The target is a putative quorum-sensing-regulated virulence factor from Pedobacter, possibly a single domain of it: MVEIITDASKMPFGQYKDYPMVNVPAEYLLFLHDNNRAGRVSDYITANMDVLIKEVKTGKNKRLSK

The starting antibody Fv, with heavy (H:) and light (L:) chains each numbered sequentially: VH: QVQLVQSGAEVKKPGSSVKVSCKASGGIISRLSISWVRQAPGQGLEWMGWILSIFGMLNYAQKFQGRVIITADESSNTAYMELNSLKSEDTAVYYCAKHSGGYYYKSEDDYYGDFDIWGQGTMVTVSS VL: DIVLTQTPLSLPVSLGDQASISCRSSQSLLDDPDGLPLHWYLQKPGQSPKLLIYKASNRASGVPDRFSGSGSGTDFTLKISRVEAEDLGVYFCSQILDPKSITFGAGTKLELK

Structure prediction before any mutation:
């Protein structure tokens, strides 16, 4: 059974491995998605797509404020 | 299938600017990941930057930061690369290239971020 | 930036030869769950580059099976089992590990002796 990745989960790979997901830069997450490299974090990205796009466009972490 | 058609060759003087266009067909420019890559005569490929405007993403290679401006215009379905303060060393063929896959509601199994579609190239000659 | 070092820079061959081209990355491309973000392109004279191999080892559509890619971490290889005339040109590797830095190797020119 695949564990559900949430804001509190640790990033499982890459340059932000072990960061809380809420602290992984949105631009990096969207890049992984765009390049089909999201792996286990794919569902997290798609579930948060709108807020991640807002973070990139504003330069501010929108997941902490919801 | 996406196709990328670039503007024609240009001859420029040192210190001037050039703006190369890359018109997309078979896809919507704001939903495509577009890189700009140049190649000086007899030389290798050099990545300049990329844009994916639906995500608000715009990245420049360090070497070109401050001299290059990459934009996308949805109404004309065209991406642009502008290079300022031209020098003779900027003489090159400039390519736009689409990253594979790469937009909001994708369905392709072969999306991997490689450059799968390339424009035909635009020769820019900088000479006095 | 991740530096990709290609060897050799020039590879003279006869038709029918096996050819082998190396691309070495200055840092590991491992720890990517969906494969290695290292890709190979062929640029024939007077043409735009064309994708040959994606994710180190997967042939792009329409690429003959005489082309194969392999490697891991920092060391990658493109092999052509039997060189044909249409294979002549310049081969580039590229890496796309990070969205802020995409780089190419310097190229390997495959040419007739």
């Amino acid at each position: 059974m695949v564990e559900i990745i949430t804001d509190a989960s640790k990033m499982p790979f890459g340059q932000y491995k072990d960061y809380p997901m809420v602290n992984v830069p949105a631009e990096y997450l969207l890049f992984l998605h765009d390049n089909n490299r999201a792996g286990r974090v794919s569902d997290y990205i798609t579930a948060n797509m709108d807020v991640l796009i807002k973070e990139v466009k504003t330069g501010k972490n929108k997941r902490l404020s919801k | 299938q996406v196709q990328l058609v670039q503007s024609g060759a240009e001859v420029k003087k040192p210190g001037s600017s050039v703006k190369v266009s890359c018109k997309a067909s078979g896809g919507i420019i704001s939903r495509l990941s577009i890189s700009w890559v140049r190649q000086a005569p007899g030389q290798g490929l050099e990545w300049m930057g990329w844009i994916l405007s639906i995500f608000g993403m715009l990245n420049y290679a360090q070497k070109f930061q401050g001299r290059v401006i990459i934009t996308a215009d949805e109404s004309s379905n065209t991406a642009y690369m502008e290079l300022n303060s031209l020098k003779s060393e900027d003489t090159a063929v400039y390519y736009c290239a689409k990253h594979s896959g790469g937009y909001y509601y994708k369905s392709e199994d072969d999306y991997y971020g490689d450059f799968d579609i390339w424009g035909q190239g635009t020769m820019v000659t900088v000479s006095s | 930036d991740i530096v990709l070092t290609q060897t050799p820079l020039s590879l003279p061959v006869s038709l029918g030869d096996q050819a082998s081209i190396s691309c070495r990355s200055s840092q590991s491309l491992l720890d990517d769950p969906d494969g290695l973000p290292l890709h190979w392109y062929l640029q024939k004279p007077g043409q735009s580059p064309k994708l040959l191999i994606y994710k180190a080892s997967n042939r792009a559509s329409g690429v003959p099976d005489r082309f194969s890619g392999s490697g891991s971490g920092t060391d990658f290889t493109l092999k052509i089992s039997r060189v044909e005339a249409e294979d002549l040109g310049v081969y580039f590797c590229s890496q796309i590990l990070d969205p802020k830095s995409i780089t190419f190797g310097a190229g390997t020119k495959l040419e007739l002796k």

All structures and binding effects described here are predicted by computation, and none has been measured.

## Variant 1

H:Y104 has no steady contact with the target, while L:P37 rests against target R37. Is H:Y104→N/L:P37→A positive, negative or null for predicted affinity?

Negative, most likely. The variant has no reliably modelled binding pose. Losing the proline may loosen CDR-L1 beside R37, but either substitution could be responsible.

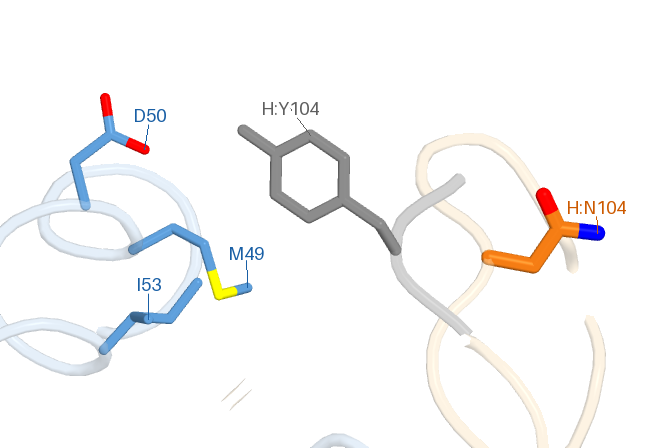
H:Y104→N is laid onto the starting pose near M49, D50 and I53, with the old side chain gray, the new one orange and target residues blue. Here and below, any dashes link polar atoms that lie close in one sampled model; the discussion ignores those that don't recur across predictions.

## Variant 2

H:S33, in CDR-H1, hydrogen-bonds to target D34. How does H:S33→F compare with the starting design?

It falls short in predicted affinity, and its placement on the target is uncertain. Phenylalanine has no hydroxyl to offer the carboxylate, and its ring is probably too bulky here.

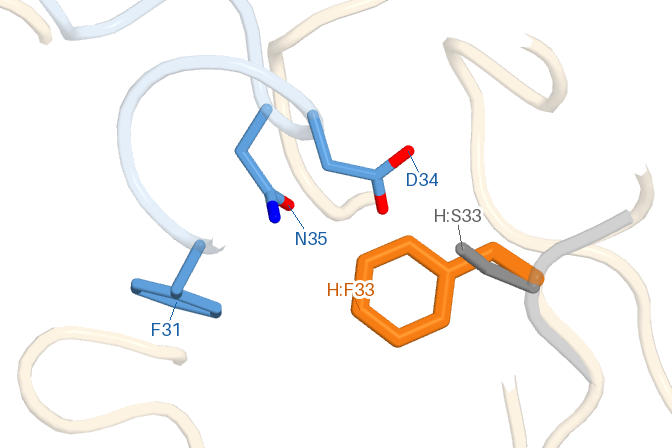
H:S33→F is laid onto the starting pose beside target F31, D34 and N35.

## Variant 3

H:Y112 grazes target N35 and N36, and L:D98 hydrogen-bonds to target Q15. Is H:Y112→P/L:D98→I an upgrade?

No, the prediction is a sidegrade, so it is not kept. The proline brushes N36, and the isoleucine only skims Q15, F31 and R37. L:D34 stops packing against R37, but H:H99 gains hydrogen bonds to target D34 and N35, and H:G101 bonds backbone to backbone with target D34. Gains and losses may cancel.

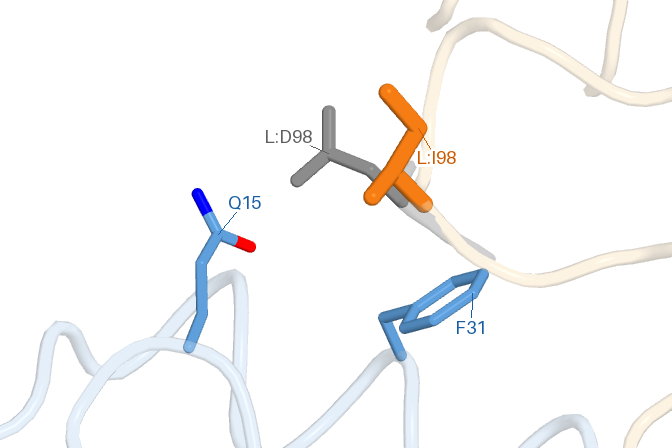
L:D98→I is shown with target Q15 and F31.

## Variant 4

In CDR-H3, H:G102 lies at the edge of target D34, and H:G113 at the edge of target N35. How would you rate H:G102→F/H:G113→L for affinity?

Most likely negative, with no dependable pose predicted. Glycine allows tight turns and a close approach, so large side chains could distort the loop or crowd the target. The two effects cannot be separated.

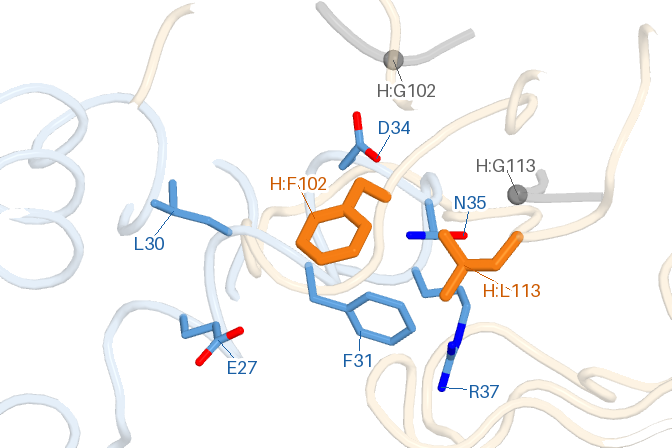
H:G102→F/H:G113→L is laid onto the starting pose near target E27, L30, F31, D34, N35 and R37.

## Variant 5

L:D98 supplies CDR-L3's hydrogen bond to target Q15. Where does L:D98→P stand against the starting design?

It trails in predicted affinity and yields no convincing pose. Isoleucine was tolerated here in variant 3, albeit with a second substitution, so the lost bond may not be the whole explanation. A proline directly before L:P99 could force an unsuitable loop shape.

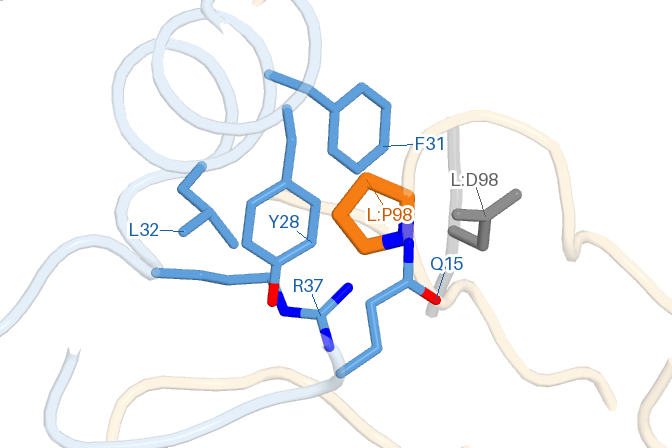
L:D98→P is shown with target Q15, Y28, F31, L32 and R37.

## Variant 6

The hydroxyl of H:S33 bonds to target D34. Is H:S33→T an upgrade?

No, it is a predicted downgrade, and the modelled pose is unreliable. Threonine keeps the hydroxyl but adds a methyl group. Together with the phenylalanine result, this suggests little spare room.

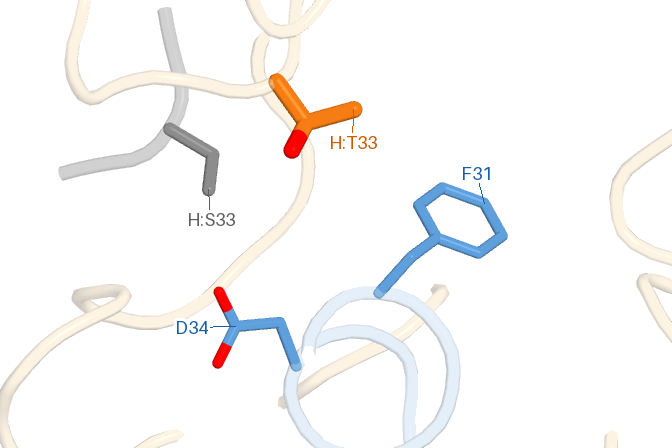
H:S33→T is shown with target F31 and D34.

## Variant 7

H:S100, in CDR-H3, makes only faint contact with target D34. Would you call H:S100→G positive, negative or null for affinity?

Positive, the prediction says, and this becomes the working design. The glycine lightly touches target D34 and N35, while H:Y103 now packs against target H33. The benefit is probably indirect, with a more flexible backbone letting the loop settle against the helix.

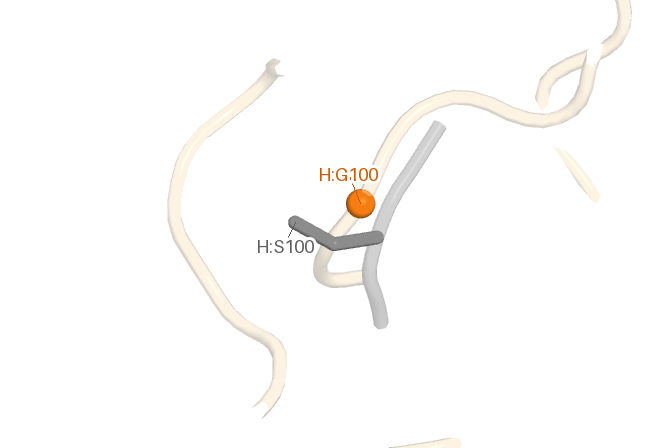
H:S100→G is shown with no target residue close enough to be drawn.

## Variant 8

L:I102, in CDR-L3, makes no lasting contact with the target. How does L:I102→F compare with the working design?

It comes out ahead in predicted affinity and is carried forward. The new ring reaches target F31, and L:P99 gains packing against target E27. Phenylalanine plausibly spans a gap that isoleucine cannot, joining H:W50, L:I96 and L:P99 in a hydrophobic cluster around F31.

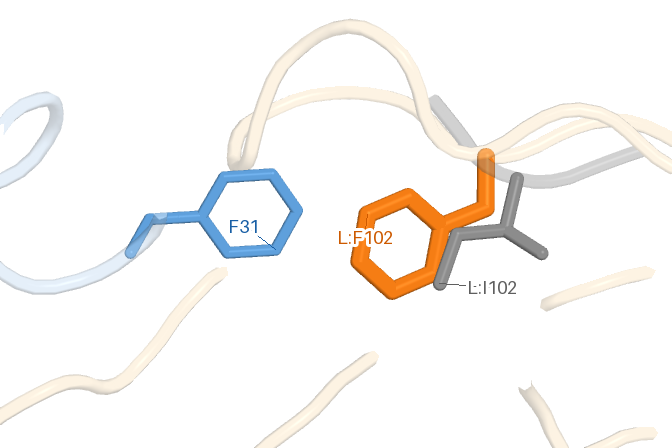
L:I102→F is shown with target F31.

## Variant 9

H:L52 lies against target D34, and L:D31 forms a salt bridge with target R37. Is H:L52→R/L:D31→H an upgrade?

No, a large downgrade is predicted. The arginine forms a salt bridge with target D34, while the histidine packs against F13, L32 and R37 and bonds to the R37 backbone. However, the charge pairing of L:D31 is gone, as are the H:S33 bond to D34 and the L:P99 contact with E27. The new interactions apparently cannot replace these, though neither substitution can be singled out.

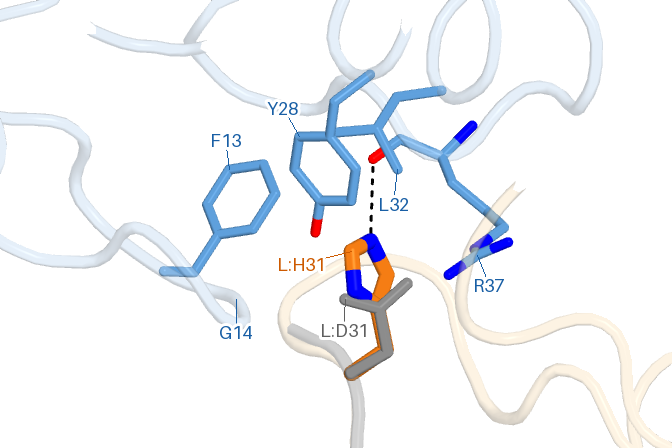
L:D31→H is shown with target F13, G14, Y28, L32 and R37.

## Variant 10

L:F102 packs against target F31. How would you rate L:F102→Y for affinity?

Strongly negative, most likely. Tyrosine still meets F31, but H:W50 loses its contact with that ring, L:P33 with target G39, and L:D34 with target R37. The added hydroxyl may fit poorly in the hydrophobic cluster and displace its neighbors.

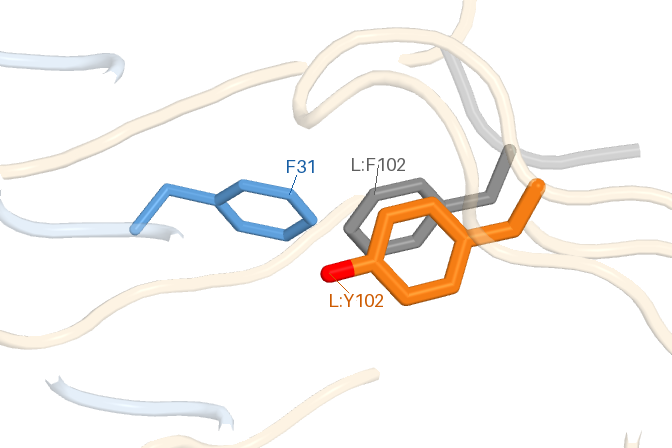
L:F102→Y is shown with target F31.

## Variant 11

L:P99 nestles against target E27, Y28 and F31. How does L:P99→L measure up to the working design?

Its predicted affinity is lower. Leucine touches the same residues, and H:G101 gains a backbone bond to target D34. Yet L:D98 loses its bond to Q15, L:D32 parts from F13, and L:P33 from G39. Proline's rigidity probably helps position the light-chain loops.

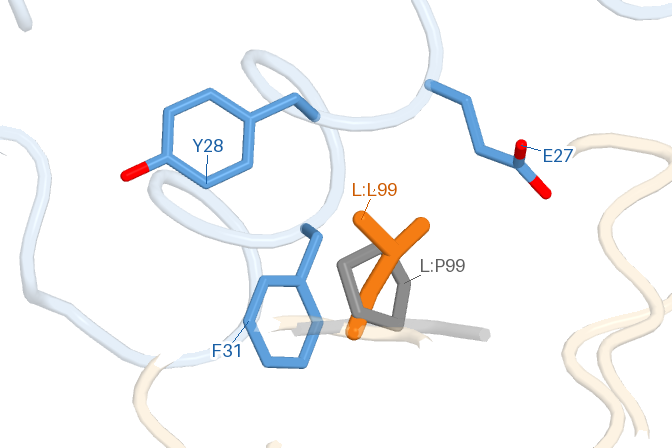
L:P99→L is shown with target E27, Y28 and F31.

## Variant 12

L:P37 leans on target R37, while L:I96 packs against target F31 and bonds to R37 through its backbone. Is L:P37→E/L:I96→Y an upgrade?

No, it is modelled as a downgrade. Both positions keep their contacts, and the glutamate adds a salt bridge to R37. H:Y111 gains packing on target N35 and N36, while H:Y112 leaves N36 and L:D34 stops packing on R37. These contacts do not clearly explain the decline.

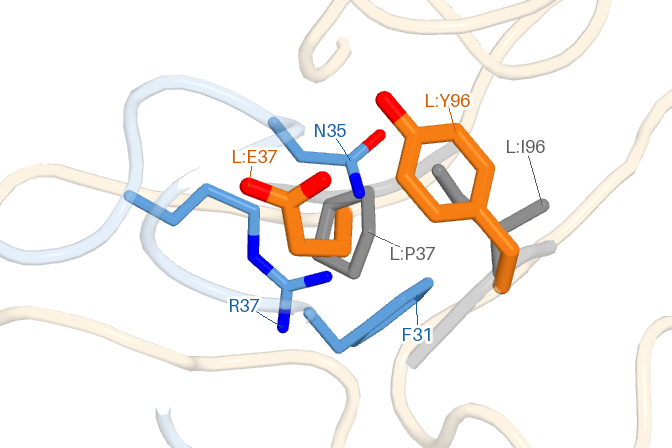
L:P37→E/L:I96→Y is shown with target F31, N35 and R37.

## Variant 13

H:Y112 now packs against target N35 and N36, whereas L:G35 has no steady target contact. Is H:Y112→S/L:G35→N positive, negative or null for affinity?

Positive, most likely, and both substitutions enter the working design. The serine makes no stable contact, and the asparagine packs against target R37. H:G100 and H:G101 gain backbone hydrogen bonds to target N35 and D34 respectively, and H:Y111 settles on target N35. These gains seem to outweigh the packing lost by L:P33 on F13 and G39 and by L:D34 on R37. A smaller side chain may let CDR-H3 approach more closely, but the credit belongs to the pair.

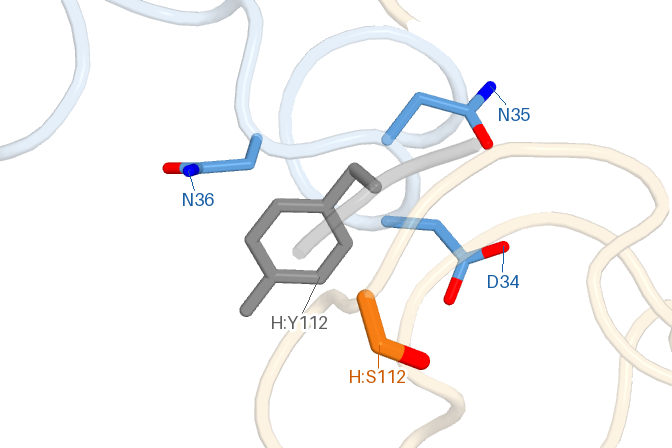
H:Y112→S is shown with target D34, N35 and N36.

## Variant 14

L:L97 hydrogen-bonds to target R37 through its backbone. How does L:L97→D compare with the working design?

It falls short in predicted affinity. Aspartate keeps the backbone bond and adds a salt bridge to R37, but L:D31 loses its packing on target F13. Since L:D31 already pairs with R37, another carboxylate may bring repulsion and a desolvation cost for little return.

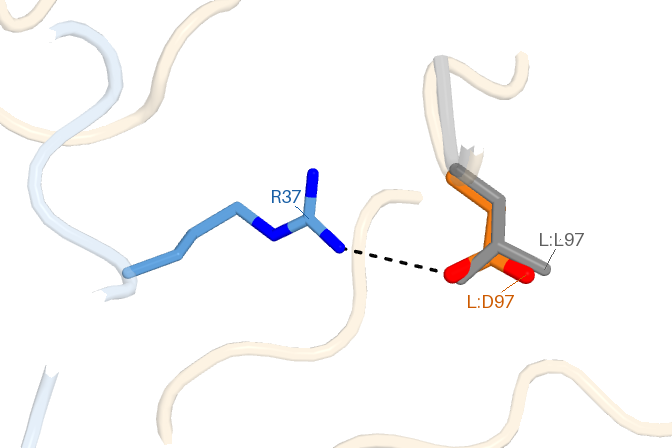
L:L97→D is shown with target R37.

## Variant 15

H:Y111 covers target N35 and N36, and L:P99 sits against target Y28 and F31. Is H:Y111→L/L:P99→G an upgrade?

No, it is a steep predicted downgrade, with no trustworthy pose. Leucine lacks tyrosine's broad ring, and glycine gives up both the packing and the stiffness of proline. Either loss could matter.

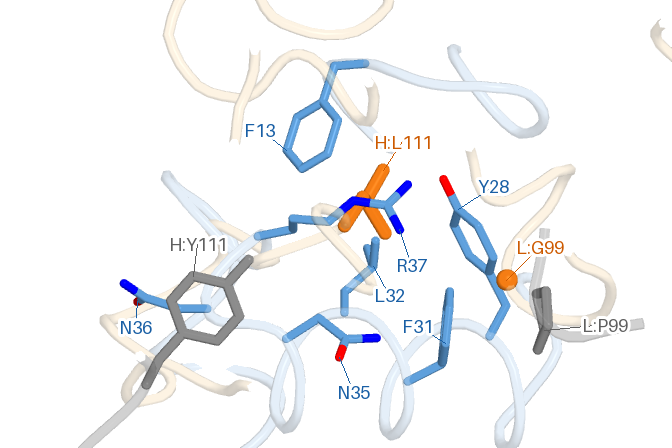
H:Y111→L/L:P99→G is laid onto the working design's pose near target F13, Y28, F31, L32, N35, N36 and R37.

## Variant 16

L:F102 still contacts target F31 in a working design that now includes H:S112 and L:N35. How would you rate L:F102→Y in this setting?

Negative, most likely. Tyrosine keeps the F31 contact, H:M57 also reaches F31, and L:K55 packs on target N36. However, L:I96 leaves F31, L:P99 leaves Y28, and H:G100 loses its bond to target N35. In both settings, the hydroxyl appears to disturb packing around F31.

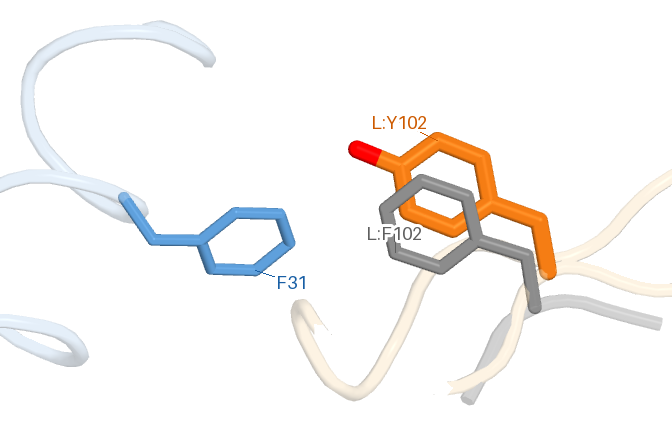
L:F102→Y is shown with target F31.

## Variant 17

H:S33 bonds to target D34, while L:I96 touches target F31 and makes a backbone bond to R37. Where does H:S33→T/L:I96→M stand against the working design?

It is far behind in predicted affinity. Both hydrogen bonds survive, but methionine does not pack on F31. H:G100 and H:G101 lose their backbone bonds to target N35 and D34, and H:F55 parts from M49. Threonine was unfavorable alone in variant 6, so it may be crowding the interface, and the lost F31 contact could add to the cost.

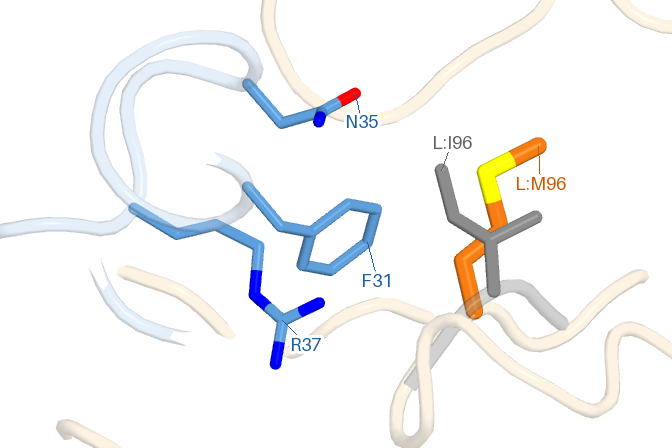
L:I96→M is shown with target F31, N35 and R37.

## What the predictions favor

The best design is variant 13, which carries H:S100→G/H:Y112→S/L:G35→N/L:I102→F. It has a confidently modelled interface and is predicted to bind far better than the start.

Its sequence is: VH: QVQLVQSGAEVKKPGSSVKVSCKASGGIISRLSISWVRQAPGQGLEWMGWILSIFGMLNYAQKFQGRVIITADESSNTAYMELNSLKSEDTAVYYCAKHGGGYYYKSEDDYSGDFDIWGQGTMVTVSS VL: DIVLTQTPLSLPVSLGDQASISCRSSQSLLDDPDNLPLHWYLQKPGQSPKLLIYKASNRASGVPDRFSGSGSGTDFTLKISRVEAEDLGVYFCSQILDPKSFTFGAGTKLELK

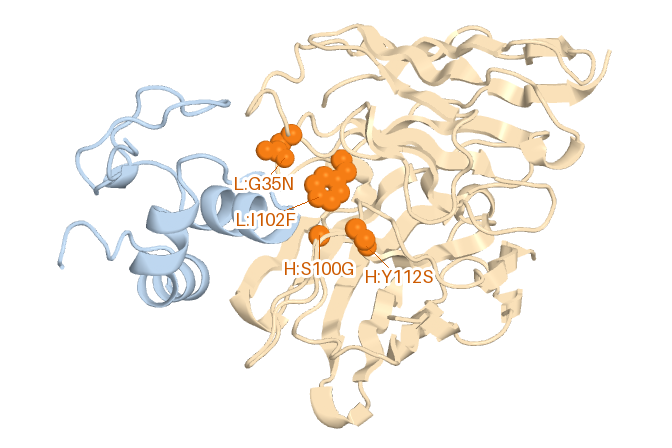
The final complex shows the target in pale blue, the binder in pale orange and the side chains that differ from the start as orange spheres.

The predictions favor a snug hydrophobic enclosure for target F31, built from H:W50, L:I96, L:P99 and L:F102. Phenylalanine suits L:102 better than isoleucine or tyrosine, and rigid L:P99 also covers target Y28. Nearby, H:F55 covers L30, M49 and I53, while H:N59 and L:K100 give E27 polar partners, though these positions were never varied.

Target D34 and N35 appear to want small residues and close backbone contact. H:S33 bonds to D34, the glycines H:G100 through H:G102 offer backbone hydrogen bonds, and H:Y111 lies over N35 and N36. Target R37 is held by a salt bridge from L:D31, backbone bonds from L:I96 and L:L97, and packing from L:N35 and L:P37.

The predictions argue against enlarging H:S33, adding bulk at the CDR-H3 glycines, putting a hydroxyl on L:F102, placing proline at L:98 or removing it from L:99. They also discourage adding charge simply because a partner is near: every variant that introduced a salt bridge to target D34 or R37 was predicted to bind less well, although only L:L97→D tested this alone.